User: The target is a bacterial 3-keto-disaccharide hydrolase domain-containing protein.

Target sequence: MAGYQSRIEAGSPAGGPAAQATPPAAPVTLFDGKSLDGWRKLGTANWHIVEDYVEASSGTGFLVTPNAYGNFHLTAEFWTDADANSGIFIRCSNPNEVTAASAYEVNIFDKRPDPQYRTGAIVNVASPKARLDAAGKWNTFEITAEGSRLVVRMNGTLMVDVMDTKFASGPIALQYGAGIVRFRNVKITPR

Starting nanobody, numbered sequentially: QVQLVESGGSLVQPGGSLRLSCAASGRTSSLQANGWFRQAPGKEREFVAAIILFYGSTNYADSAKGRFTLSRDNTKNTVYLQMNSLKPDDTAVYYCAADFANSYGERPEDYEYWGQGTQVTVSS

In silico complex, binder last:
């Protein structure tokens, strides 16, 4: 019983040569629009399910996956108003204190004054290659982490493709910081 | 959209203590981090301390560790820098900074908003 779920979904080796390729794990739905079962809530954000998405509009905090991931392809749909501050954190090396100093933060913040940190950036690692605003519509992030390579696409557009070695593994976290933020169809394929 | 006002700078003797305050006003709900920097005449602005407001956790420059304590009062939107065992080398204008990133930024460019500074003078 103990360790069954975490061994299957977590612990994919981060980094390593191509000669260590293993078969891809099956895709996992992390959030299907119906339940936050399994997600750990940090902070005071007012996460609540509406139709097929989870929304927050007040407070601050995170929804954190129970399992850790190293190498993966993650997809998530998100919707924001114009004033939102949110993000998807990957490889959260401290799952009890999620920060951009201990994780890679894929930012959601159209109105961030410094353009190097706007929507699609990996905060303090890479600025977005294109200006794409998220507000007022559903968007899709595709986030790939394979060893030290980090790739972010938004609505099909390449936003970040960078090498960084700071973090290797940890849970996924969904941030609420400000505005109205919604997530749906969060899926991960461990690699 | 965010204003920061420092207070508490003064003249003190070596070995003395001083508490600086930084009050935030305006659209403060998006702020995630505060930092303190200092600048002596003819020098670059240098990092002193940072706090992540949500967690209350802190990071300090080597020159501040063991002597300075950064804390916050979220009900007043204020952070405090308690400075003990002050030395003449601590003489500087101290600046409060704030940012939207959930991170311990150590560079001035990591912070979007800045106060106007408060002078601390430690006379020998």
């Amino acid at each position: 019983m103990a360790g069954y779920q975490s061994r299957i979904e977590a612990g994919s080796p981060a980094g390593g040569p191509a000669a260590q390729a293993t078969p891809p794990a099956a895709p996992v739905t992390l959030f299907d629009g119906k339940s936050l079962d399994g997600w750990r809530k940090l902070g005071t954000a007012n996460w609540h399910i509406v139709e097929d998405y989870v929304e927050a509009s007040s407070g601050t905090g995170f929804l954190v996956t129970p399992n850790a991931y190293g190498n993966f392809h993650l997809t998530a749909e998100f919707w924001t108003d114009a004033d939102a501050n949110s993000g998807i954190f990957i490889r959260c090396s401290n799952p009890n204190e999620v920060t951009a100093a201990s994780a890679y933060e894929v930012n959601i913040f159209d109105k961030r004054p410094d353009p190097q940190y706007r929507t699609g950036a990996i905060v303090n690692v890479a600025s977005p290659k294109a200006r794409l605003d998220a507000a007022g519509k559903w968007n899709t992030f595709e986030i790939t982490a394979e060893g030290s390579r980090l790739v972010v696409r938004m609505n099909g557009t390449l936003m970040v493709d960078v090498m960084d070695t700071k973090f290797a593994s940890g849970p996924i976290a969904l941030q609420y910081g400000a505005g109205i933020v919604r997530f749906r169809n969060v899926k991960i394929t461990p690699r | 959209q965010v204003q920061l006002v420092e207070s508490g700078g003064s003249l003190v003797q070596p070995g003395g203590s001083l508490r600086l305050s930084c009050a935030a006003s305006g659209r403060t709900s998006s702020l995630q981090a505060n930092g303190w920097f200092r600048q002596a005449p003819g020098k670059e602005r240098e990092f002193v301390a940072a706090i992540i407001l949500f967690y209350g956790s802190t990071n300090y420059a080597d020159s501040a560790k063991g002597r300075f304590t950064l804390s916050r009062d979220n009900t007043k939107n204020t952070v405090y820098l308690q400075m003990n065992s002050l030395k003449p080398d601590d003489t500087a204008v101290y600046y409060c900074a704030a940012d939207f990133a959930n991170s311990y930024g150590e560079r001035p460019e990591d912070y979007e908003y800045w106060g106007q500074g408060t002078q601390v003078t430690v006379s020998s």

Reply: All structures and binding outcomes here are predictions, with no affinity measurements behind them.

User: What does Phe54Tyr do in the binder's CDR2?

Reply: Predicted affinity decreases. Phe54 lies against the target's Gly43, Thr60 and Gly61, whereas the tyrosine variant has no reliable pose. The added hydroxyl may be hard to accommodate so close to the target's backbone. The starting design remains the template.

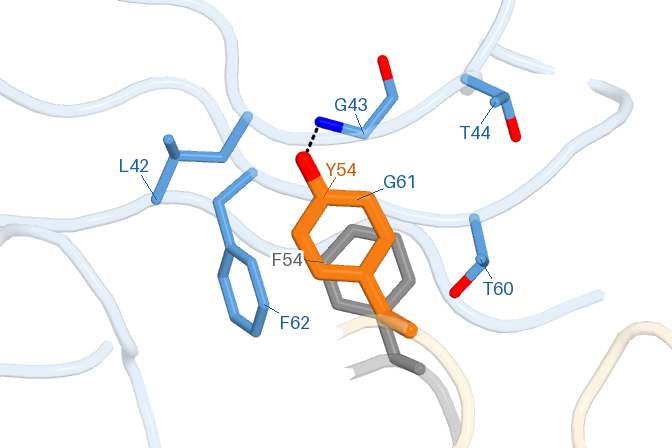
Phe54Tyr near the target's Gly43, Thr60 and Gly61, with the old side chain gray, the new one orange and target residues blue. The close-ups each come from a single predicted structure, whose polar contacts are dashed; some don't hold up in repeat predictions, and the text doesn't count them.

User: And Phe54Leu?

Reply: Predicted affinity increases greatly, making this the new template. Leu54 trades the old contacts for the target's Phe62, suggesting that a smaller, branched hydrophobic side chain fits better here. The gain comes even though binder Asn102 loses contact with target Thr99, and binder Glu112 loses its salt bridge to target Arg112.

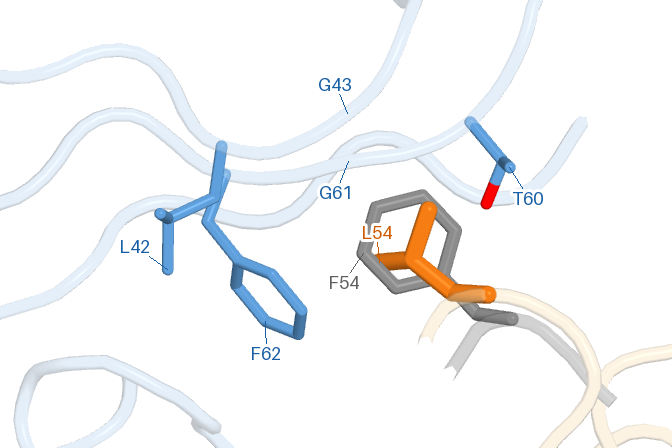
Phe54Leu with the target's Gly43, Thr60, Gly61 and Phe62.

User: What about Phe100Pro in CDR3?

Reply: There is a large decrease in predicted affinity, so the template stays. Both residues make a backbone hydrogen bond to the target's Asn85 and rest against its Phe109. Proline is smaller and restricts the loop's shape, but the contacts themselves don't explain the loss.

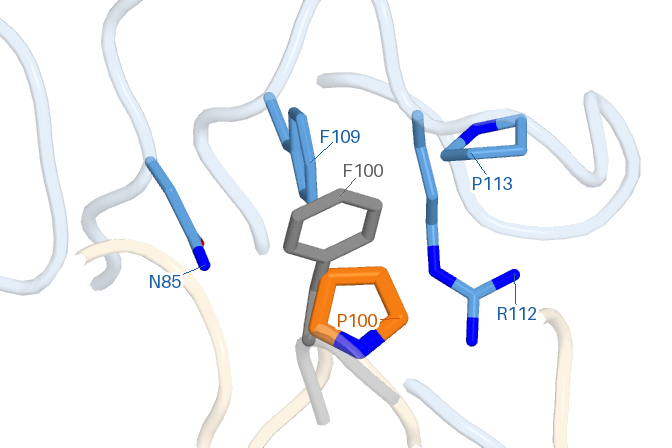
Phe100Pro with the target's Asn85, Phe109 and Arg112.

User: How does Asp110Arg, also in CDR3, fare?

Reply: Predicted affinity is about the same. Asp110 only grazes the target's Tyr117, while the longer arginine lies against its Asn124 and hydrogen-bonds to it. Binder Glu112 also regains its salt bridge. These additions bring no clear benefit, and the swap is left out.

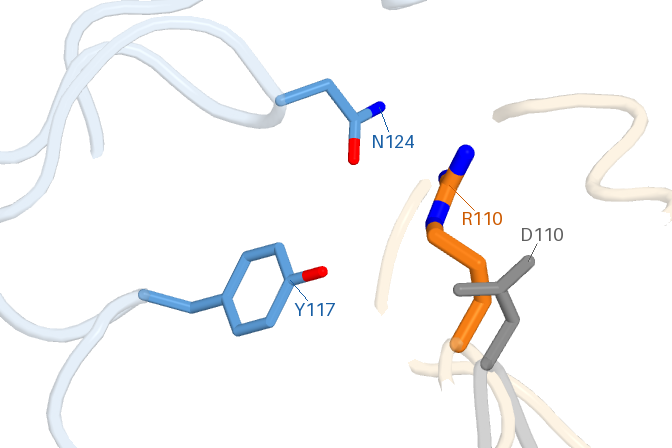
Asp110Arg with the target's Tyr117 and Asn124.

User: What happens with Ser30Leu + Ser57Tyr + Phe100Leu, one swap in each CDR?

Reply: Predicted affinity decreases sharply, and the template holds. There, Ser30 brushes the target's Asn85, Gly177 and Ala178, Ser57 hydrogen-bonds to its Glu97, and Phe100 meets its Asn85 and Phe109. The variant has no dependable pose. Enlarging two serines could crowd the interface, but no single swap can be blamed.

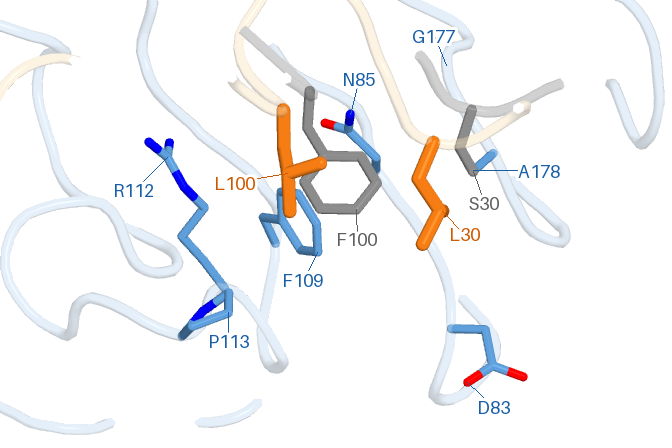
Phe100Leu and Ser30Leu with the target's Asn85, Phe109, Gly177 and Ala178.

User: And Asp99Gln + Asn102Tyr in CDR3?

Reply: The pair decreases predicted affinity and is set aside. Neutral Gln99 loses aspartate's salt bridge to the target's Arg112 and finds no lasting partner. Tyr102 keeps the backbone hydrogen bond to target Ala100, exchanges a hydrogen bond to Val98 for one to Thr60, and touches Phe62, Thr99 and Gln175. Binder Glu112 recovers its salt bridge. Losing Asp99 may outweigh all this, or tyrosine may be too bulky.

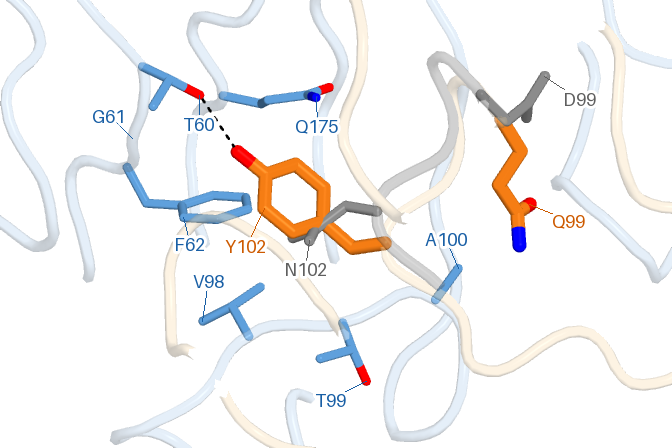
Asn102Tyr and Asp99Gln with the target's Thr60, Phe62, Val98, Thr99 and Gln175.

User: What does Phe100Asp give?

Reply: A decrease in predicted affinity, leaving the template unchanged. Aspartate preserves the backbone bond to the target's Asn85 and the contact with its Phe109. Placing a charge against that nonpolar ring may be costly, though the contacts alone show no cause.

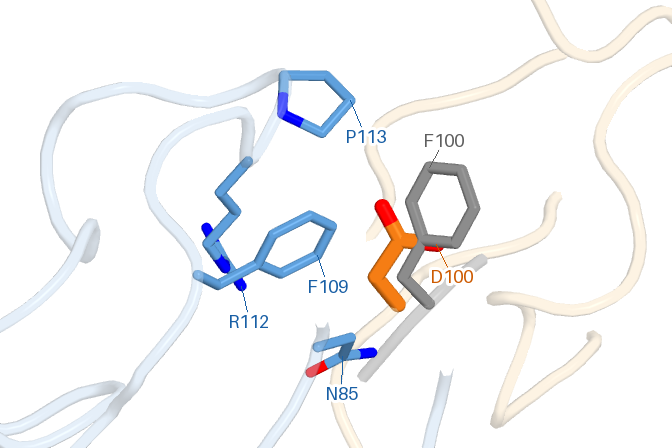
Phe100Asp with the target's Asn85, Phe109 and Arg112.

User: How about Phe100Pro + Ala101Ile + Asn102Val?

Reply: Predicted affinity increases substantially, and all three enter the template. Pro100 keeps the target's Asn85 and Phe109 and adds its Arg112. Binder Ala101 hardly reached Arg112, whereas isoleucine settles against target Tyr117 and Val123. Val102 gives up the hydrogen bond to target Val98 but lies on Thr99 and retains the backbone bond to Ala100. Binder Glu112's salt bridge returns too.

Added hydrophobic packing is a plausible reason. Since proline alone lowers predicted affinity, its neighbors apparently compensate for it or change how it fits. Their separate shares are unknown.

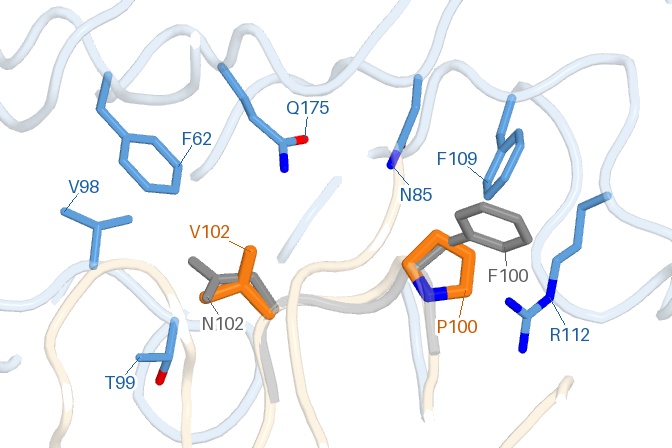
Asn102Val and Phe100Pro with the target's Asn85, Val98, Thr99, Phe109 and Arg112.

User: What follows from Tyr55Phe + Asp110Arg?

Reply: Predicted affinity decreases, so the template stands. In CDR2, Tyr55 rests on the target's Glu97, Val98 and Thr99 and hydrogen-bonds to Val98's backbone. Phenylalanine loses that bond, keeps the packing and adds target Leu42 and Phe62. Asp110 only skims target Arg112, Tyr117 and Asn124, while arginine makes a backbone hydrogen bond to Arg112 and another hydrogen bond to Asn124. This step cannot separate the two effects.

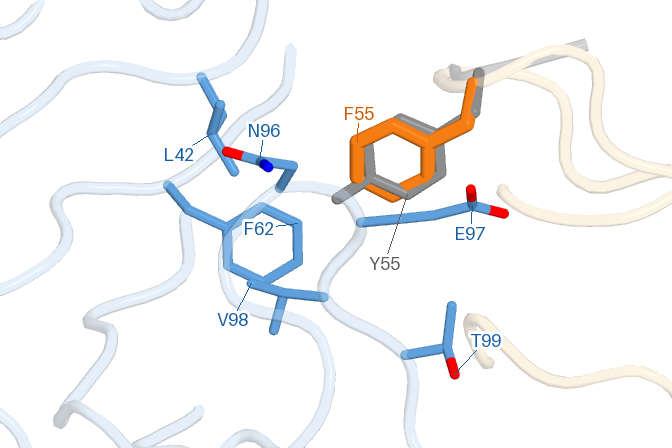
Tyr55Phe with the target's Leu42, Phe62, Glu97, Val98 and Thr99.

User: And Ser103Asn in CDR3?

Reply: Predicted affinity hardly moves. Serine has only glancing contact with the target's Ala100, Ala101 and Asn124. Asparagine sits against Ala100 and hydrogen-bonds to the backbone of target Ala101, perhaps only repaying the cost of shedding water. The template keeps serine.

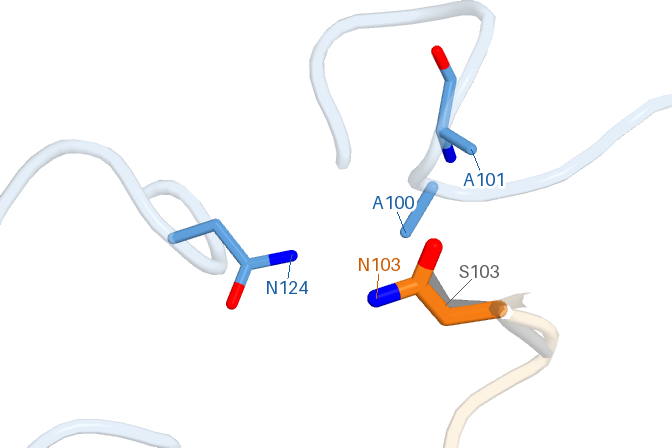
Ser103Asn with the target's Ala100, Ala101 and Asn124.

User: What about Arg27Gly + Tyr55Gly + Pro100Ile?

Reply: Predicted affinity decreases steeply, and none is kept. The glycines remove CDR1's salt bridge from Arg27 to the target's Asp83 and the ring covering its Glu97 to Thr99. Isoleucine replaces the proline beside target Phe109 and Arg112. Lost contacts and looser loops could both contribute, but no trustworthy pose emerges to check against.

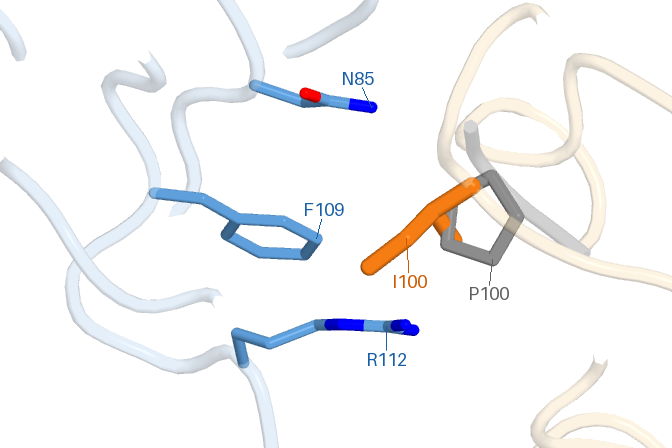
Pro100Ile with the target's Asn85, Phe109 and Arg112.

User: What does Asp110Arg do alone on this template?

Reply: It decreases predicted affinity and is not adopted. Aspartate's faint contacts again give way to hydrogen bonds with the target's Arg112 and Asn124. A positive charge near Arg112 may offset those bonds. This swap could therefore account for the loss when it is paired with Tyr55Phe.

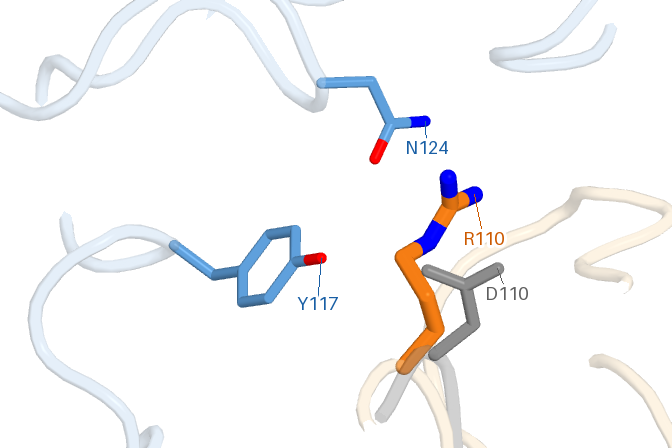
Asp110Arg with the target's Tyr117 and Asn124.

User: How does Ser57Tyr + Pro100Glu turn out?

Reply: The decrease in predicted affinity is large, so the template remains. Tyr57 leans on the target's Glu97 without serine's hydrogen bond. Glu100 keeps target Asn85 and Phe109 but loses Arg112, despite their opposite charges. Elsewhere, binder Arg27 trades its salt bridge for a bond to Asp83's backbone, Leu54 gains target Thr60 and Gly61, and Tyr55 loses Thr99. Either swap could be disturbing the fit.

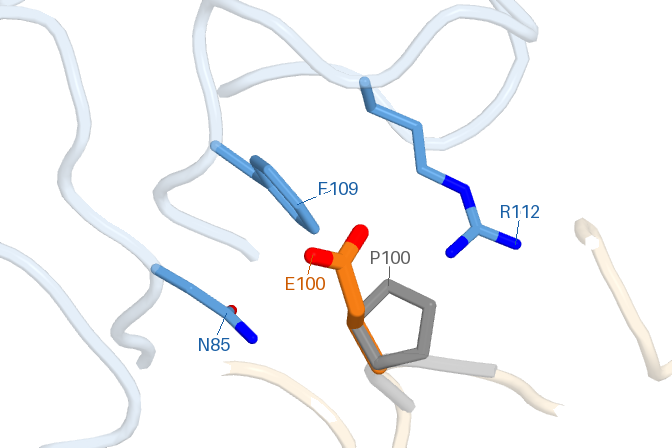
Pro100Glu with the target's Asn85, Phe109 and Arg112.

User: And Tyr55Leu + Ser57Asp + Glu112Asp?

Reply: Predicted affinity decreases heavily, and the template is retained. With no credible pose, the reasons are conjecture. Leucine removes the ring lying along the target's Glu97 to Thr99. Asp57 puts a negative charge where serine bonds to Glu97. In CDR3, the shorter Asp112 may miss glutamate's salt bridge to target Arg112 and its contact with Pro113.

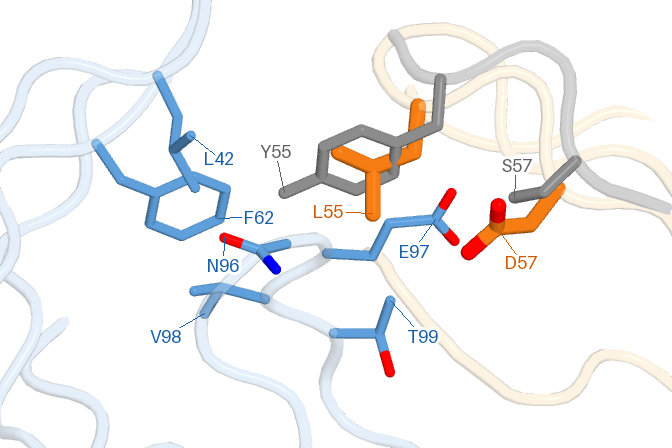
Tyr55Leu and Ser57Asp, laid onto the template's pose, with the target's Glu97, Val98 and Thr99.

User: What does Tyr55Phe + Ser103Asp do?

Reply: Predicted affinity increases, and the pair joins the template. Phe55 again exchanges a hydrogen bond for hydrophobic contact with the target's Leu42 and Phe62. Where serine barely reached, Asp103 rests on target Ala100 and hydrogen-bonds to Ala101's backbone and to Asn124. Binder Leu54 gains target Gly43 and binder Tyr104 gains target Ala101, while binder Arg27 loses its salt bridge and Ile52 loses target Thr99.

The bond to Asn124, absent with Asn103, may help, but neither swap is tested alone.

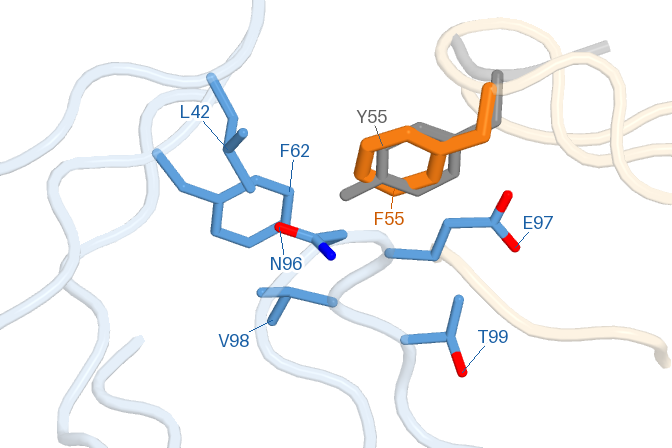
Tyr55Phe with the target's Leu42, Phe62, Glu97, Val98 and Thr99.

User: How does Asp110Arg behave in this setting?

Reply: Predicted affinity is essentially unchanged, so aspartate stays. Asp110 now hydrogen-bonds to the target's Tyr117. Arginine instead lies against that ring and makes a backbone hydrogen bond to target Arg112, but brings the two positive charges close. The gains and costs seem to cancel.

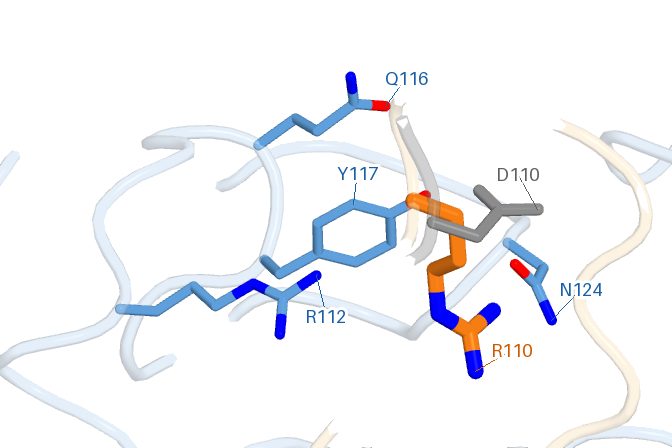
Asp110Arg with the target's Arg112, Tyr117 and Asn124.

User: What about Asp99Glu + Val102Phe + Asp110Ser?

Reply: This brings a large decrease in predicted affinity and is not carried forward. Glu99 keeps the charge yet loses the salt bridge to the target's Arg112, suggesting that length matters. Phe102 retains the backbone bond to target Ala100 but leaves Thr99 for Phe62 and Gln175. Ser110 loses the bond to target Tyr117 and only brushes Pro113 and Asp114. Binder Glu112's salt bridge and Asp103's bond to target Ala101 also disappear. The blame cannot be apportioned.

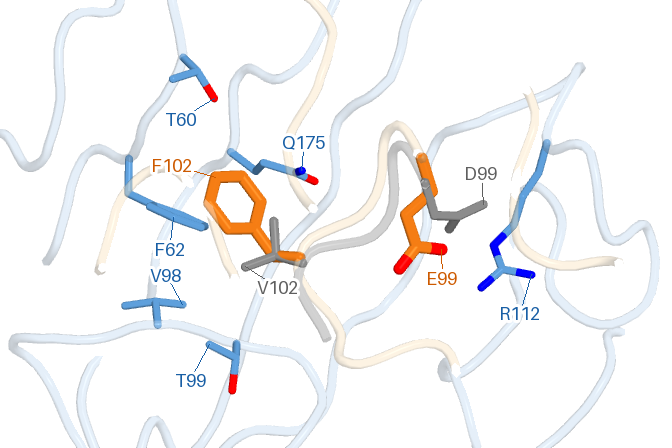
Val102Phe and Asp99Glu with the target's Phe62, Thr99, Arg112 and Gln175.

User: Which design is best overall, and what does this target want?

Reply: The best carries Phe54Leu + Tyr55Phe + Phe100Pro + Ala101Ile + Asn102Val + Ser103Asp. Its predicted affinity is far above the start's, and its interface is modelled with confidence.

Final sequence: QVQLVESGGSLVQPGGSLRLSCAASGRTSSLQANGWFRQAPGKEREFVAAIILLFGSTNYADSAKGRFTLSRDNTKNTVYLQMNSLKPDDTAVYYCAADPIVDYGERPEDYEYWGQGTQVTVSS

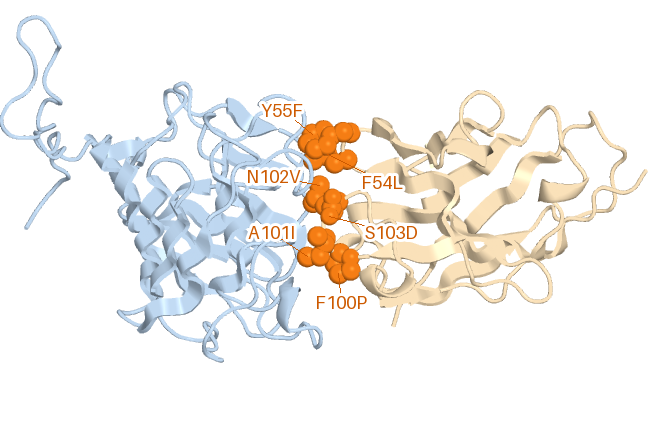
The final complex, with the target pale blue, the binder pale orange and side chains that differ from the start as orange spheres.

In CDR2, the predictions favor a compact hydrophobic Leu54 against the target's Gly43 and Phe62, an aromatic ring at 55 spanning its Leu42, Phe62 and Glu97 to Thr99, and a small hydrogen-bonding Ser57 for its Glu97.

In CDR3, they favor Pro100, Ile101 and Val102 as a set, covering the target's Phe109, Tyr117 and Thr99 while the backbone bonds to its Asn85 and Ala100. Acidic residues surround that core: binder Asp99 and Glu112 pair with target Arg112, Asp103 bonds to target Ala101 and Asn124, and Asp110 to target Tyr117.

They disfavor tyrosine at binder position 54, and aspartate or an unaccompanied proline at 100, while arginine at 110 offers no gain. Less certainly, since the swaps come in groups, they argue against replacing Asp99, removing the ring at 55, adding bulk or charge at 57, and placing an aromatic residue at 102.